# Nanobody mutants against human SPTBN5

The target is human spectrin beta chain, non-erythrocytic 5 (SPTBN5).

Target sequence: TPTMEGSLEFKQHLLPGGRQPSSSSWDSCRGNLQGSSLSLFLDERMAAEKVASIALLDLTGARCERLRGRHGRKHTFSLRLTSGAEILFAAPSEEQAESWWRALGSTAA

Starting nanobody, numbered sequentially: DVQLVESGGGLVQPGGSLRLSCAASGFVFHVYAVGWFRQAPGKEREFIGGISWRGGTTYYAVSVKGRFTISRDNSKNTLYLQMNSLRPEDTAVYYCAAKVGFTHELPSDYDYWGQGTLVTVSS

All structures and binding outcomes here are computed predictions, not measurements.

## His30→Val and His104→Trp

Pairing His30→Val in CDR1 with His104→Trp in CDR3 greatly improves predicted binding over the start, and this mutant becomes the baseline. Val30 rests against target Leu42, as histidine does. Trp104 trades histidine's contact with target Pro16 for contact with Leu15 and a hydrogen bond to Gln12, a combination suited to its broad ring and NH donor. Nearby, binder Phe102 gains contact with target Leu40, and binder Thr103 with Pro16. This mutant alone cannot separate the two mutations.

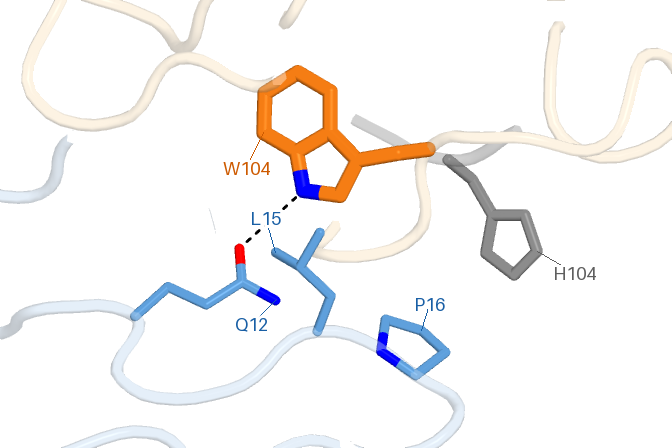
His104→Trp, with the old side chain gray, the new one orange, and target Gln12, Leu15 and Pro16 blue. Dashes in these pictures mark polar contacts in a single prediction; only those that persist from model to model count as bonds in the text.

## Thr103→Ile

Thr103→Ile in CDR3 is predicted to be damaging. Threonine's contact with target Pro16 gives way to a hydrogen bond from the Ile103 backbone to target Gln12. Binder Trp104 shifts from target Leu15 to Pro16 and Ala85, and binder Phe102 loses Leu40. The larger, nonpolar side chain may unsettle its aromatic neighbours.

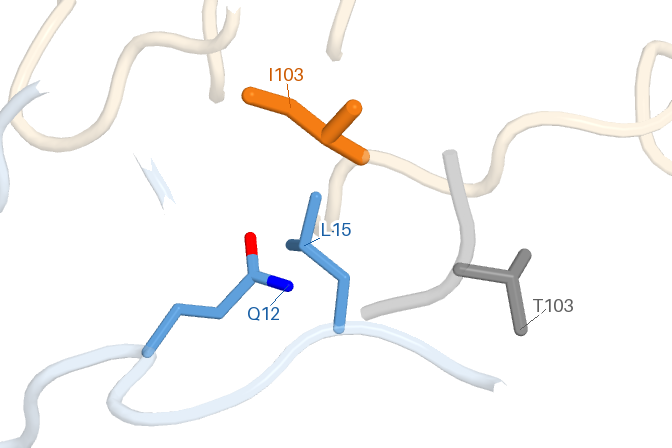
Thr103→Ile near target Gln12 and Leu15, with the old binder overlaid on the new pose.

## Trp53→Val

With Trp53→Val in CDR2, predicted binding is reduced. Tryptophan spans target Phe10 and Ile54, whereas valine reaches only Ile54. CDR3 also loses contact with target Leu15, Pro16 and Leu40, so the cost may come from wider rearrangement around the branched valine.

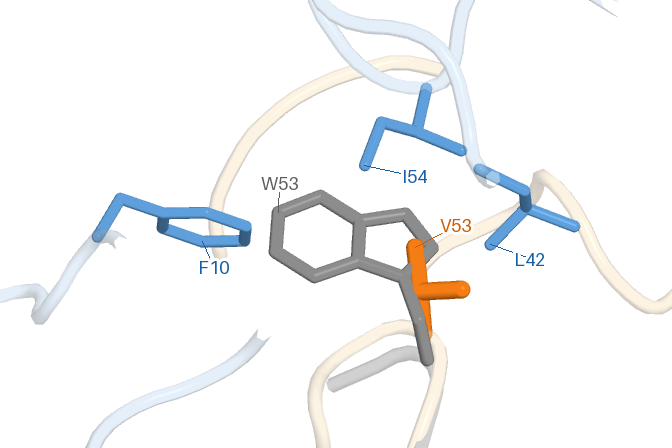
Trp53→Val beside target Phe10, Leu42 and Ile54.

## Thr103→Trp

Thr103→Trp sharply reduces predicted binding. The new ring lies against target Leu15 in place of threonine's contact with Pro16, and binder Phe102 loses target Phe10, Leu40 and Ala55. Bulk here plausibly pulls Phe102 from its hydrophobic seat, and added CDR2 contacts do not compensate.

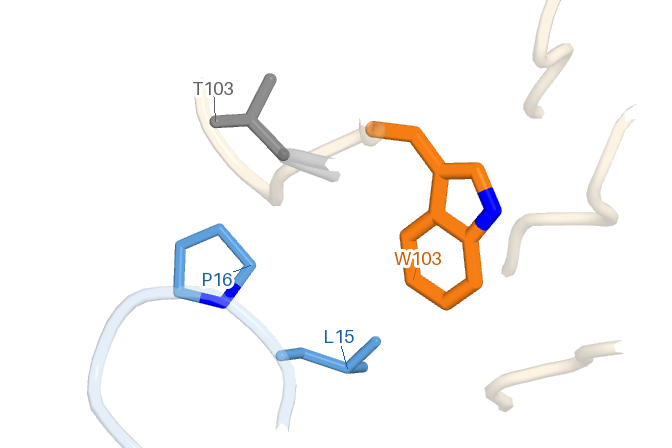
Thr103→Trp with target Leu15 and Pro16.

## Thr103→Ser

Thr103→Ser is predicted to be advantageous and joins the baseline. Serine only grazes target Pro16, which threonine contacts more fully, while binder Arg54 gains contact with target Leu42. Given the isoleucine and tryptophan results, a small side chain seems to leave the flanking aromatics room to settle.

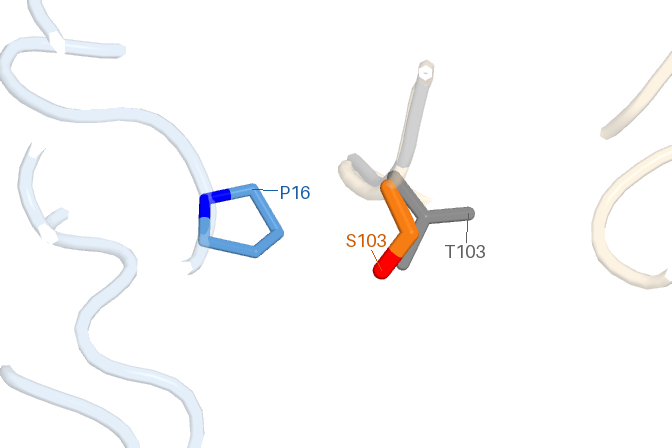
Thr103→Ser next to target Pro16.

## Val30→His

The reversion Val30→His leaves predicted binding essentially unchanged, and Val30 stays. Either side chain leans on target Leu42, with some reshuffling of CDR2 contacts. Position 30 therefore probably contributes little to the first mutant's gain.

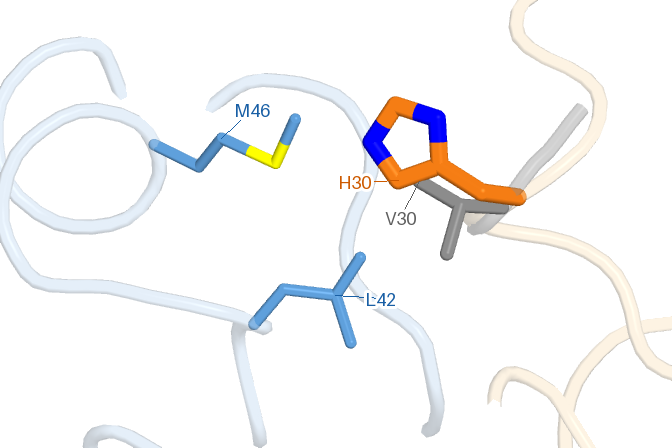
Val30→His beside target Leu42 and Met46.

## Trp104→His

The reversion Trp104→His is predicted to be severely damaging. Tryptophan contacts target Leu15 and hydrogen-bonds to Gln12, but the histidine mutant cannot be placed reliably, so its contacts are unknown. Together, the reversions point to Trp104 as the source of the first gain, perhaps because the smaller ring cannot bridge these target residues.

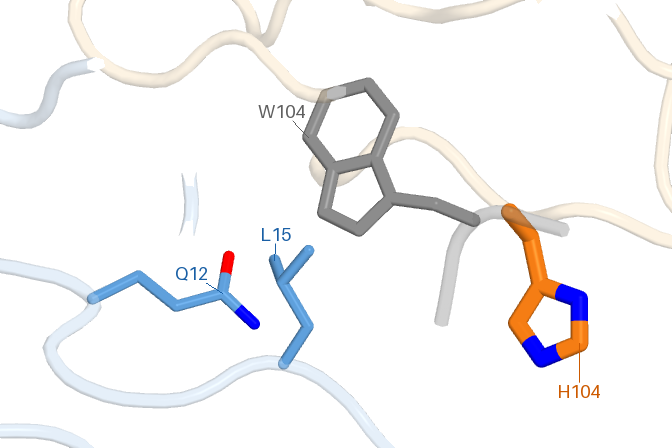
Trp104→His with target Gln12 and Leu15.

## Tyr59→Ser

Predicted binding is greatly reduced by Tyr59→Ser in CDR2. Both residues hydrogen-bond to target Arg19, but only tyrosine covers Leu15. The hydroxyl thus appears insufficient without the ring's nonpolar surface. Binder Arg54 also loses contacts with target Asp27 and Leu42, which may add to the cost.

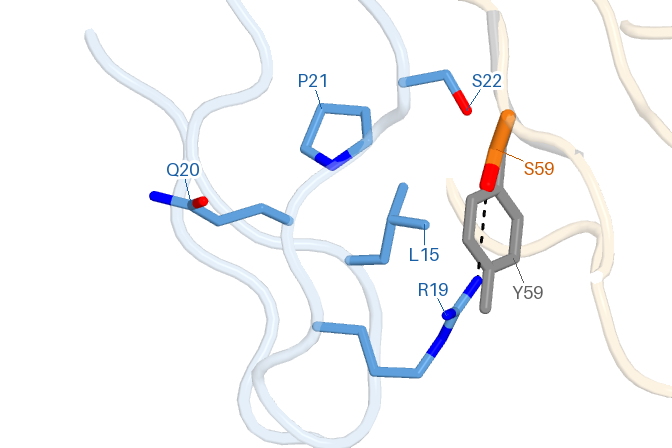
Tyr59→Ser among target Leu15, Arg19, Gln20, Pro21 and Ser22.

## Val100→Ser

Val100→Ser in CDR3 is predicted to be tolerated, but is not carried forward. Valine sits against target Ile54, while serine only brushes Ser53 and Ile54. Binder Val31 also loses target Ala52 and Ile54, suggesting that close hydrophobic contact at this spot is dispensable.

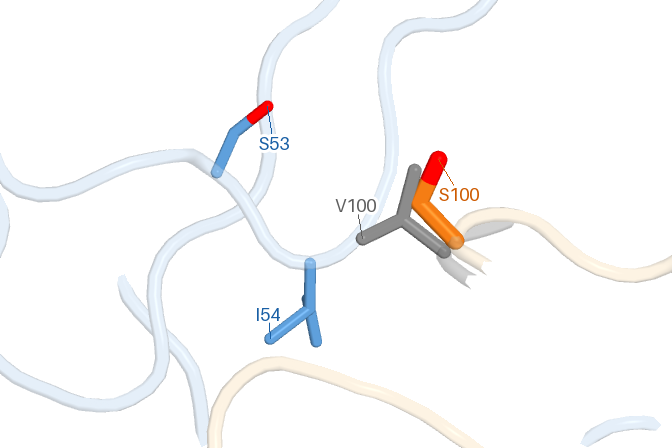
Val100→Ser near target Ser53 and Ile54.

## Val100→Asn

With Val100→Asn, predicted binding is about unchanged and the baseline stands. Asparagine keeps valine's contact with target Ile54 despite its polar amide, while binder Val31 again loses Ala52 and Ile54. The position appears to accept modest polar side chains.

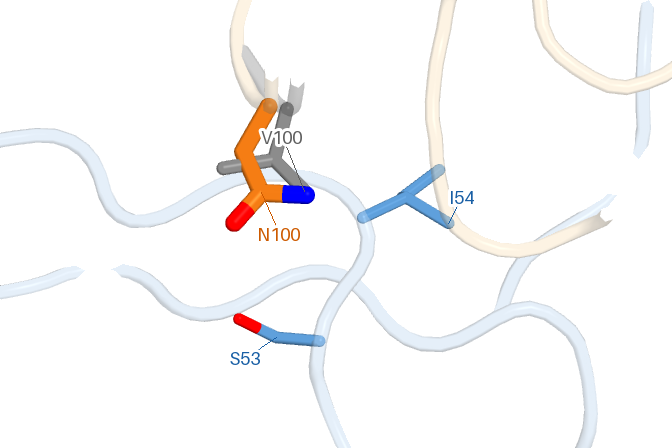
Val100→Asn near target Ser53 and Ile54.

## Val100→Thr

Val100→Thr slightly improves predicted binding and enters the baseline. Threonine keeps valine's branched shape and its contact with target Ile54 while adding a hydroxyl. Binder Arg54 gains a hydrogen bond to the backbone of target Ser28, but it does so with serine and asparagine too, so the contacts do not clearly explain this small gain.

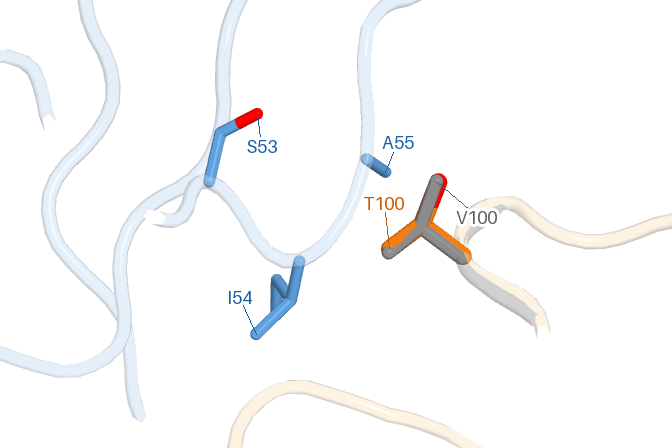
Val100→Thr near target Ser53, Ile54 and Ala55.

## Val31→Asn and Thr57→Asn

Together, Val31→Asn in CDR1 and Thr57→Asn in CDR2 leave predicted binding about unchanged, and neither is kept. Val31 contacts target Met46, Ala52 and Ile54, a nonpolar patch that asparagine merely skims. Asn57 exchanges threonine's contact with target Pro21 for contact with Ser24, hydrogen-bonding to that residue and to the Ser25 backbone. A loss and a gain may cancel, or both mutations may be neutral.

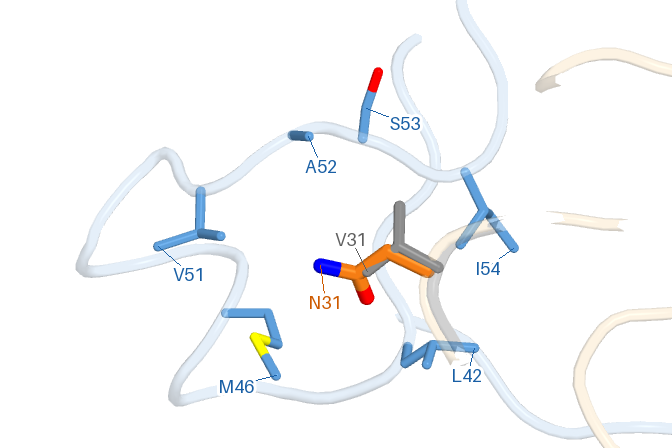
Val31→Asn with target Leu42, Met46, Val51, Ala52, Ser53 and Ile54.

## Thr58→Val

Thr58→Val in CDR2 is predicted to be tolerated, and the baseline keeps threonine. Removing the hydroxyl costs a hydrogen bond to target Ser23, but backbone pairing with Ser22 and Ser23 persists. The main chain seems to matter more than the side chain along this target strand.

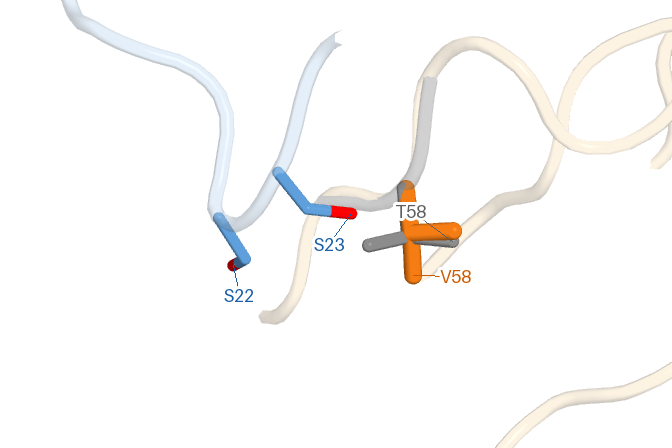
Thr58→Val alongside target Ser22 and Ser23.

## Trp53→Asn

Predicted binding is roughly unchanged by Trp53→Asn, which is not adopted. Tryptophan's contacts with target Phe10 and Ile54 shrink to glancing ones, with Asp27 and Leu42 also just within reach. Binder Arg54 gains contact with target Leu42, and binder Thr57 a hydrogen bond to Ser24. A large ring is apparently not required. Unlike valine, asparagine leaves the CDR3 contacts intact, which may explain the difference.

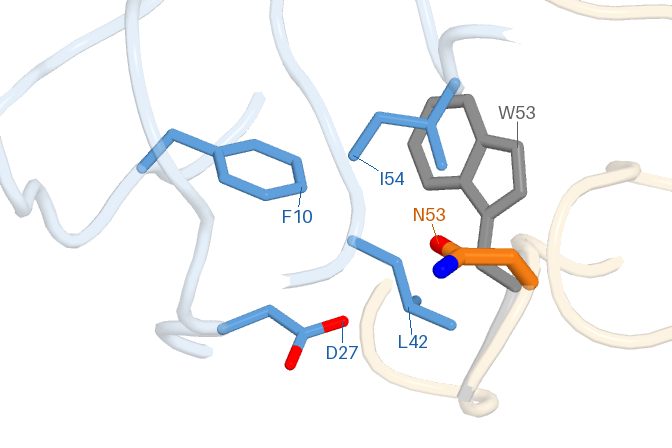
Trp53→Asn among target Phe10, Asp27, Leu42 and Ile54.

## His30→Val, Val100→Thr, Thr103→Ser and His104→Trp combined

The best design carries these four mutations. Its predicted binding is greatly improved over the start, and its interface is modelled with confidence.

Final sequence: DVQLVESGGGLVQPGGSLRLSCAASGFVFVVYAVGWFRQAPGKEREFIGGISWRGGTTYYAVSVKGRFTISRDNSKNTLYLQMNSLRPEDTAVYYCAAKTGFSWELPSDYDYWGQGTLVTVSS

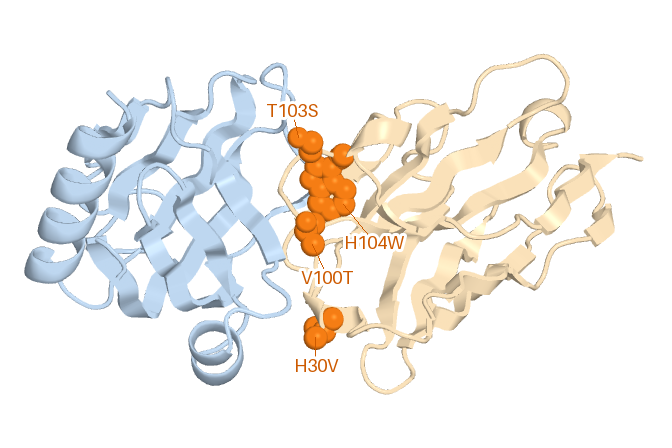
The whole final complex, with the target pale blue, the binder pale orange, and side chains that differ from the start as orange spheres.

## What this target wants from a binder

The predictions favor large aromatics around target Leu15: binder Tyr59, and Trp104 with its hydrogen bond to Gln12. They also favor a small residue at binder position 103, with serine the best tried, probably so that neighbouring Phe102 can sit among target Phe10, Leu40, Ala55, Leu57 and Ile87.

The modelled interface also uses backbone pairing, from binder Gly56 and Thr58 to target Ser22, Ser23 and Ser25, and from binder Gly101 to target Ile54. Salt bridges join binder Arg54 and Glu105 to target Asp27 and Arg19, respectively. The glycines, charged residues and Phe102 are never mutated, so their importance is inferred from contacts alone.

Binder positions 30, 58 and 100 accept the alternatives tried, with a slight preference for threonine at 100, and position 53 takes tryptophan or asparagine. The predictions argue against valine at 53, bulk at 103, and shrinking the side chains at 59 or 104.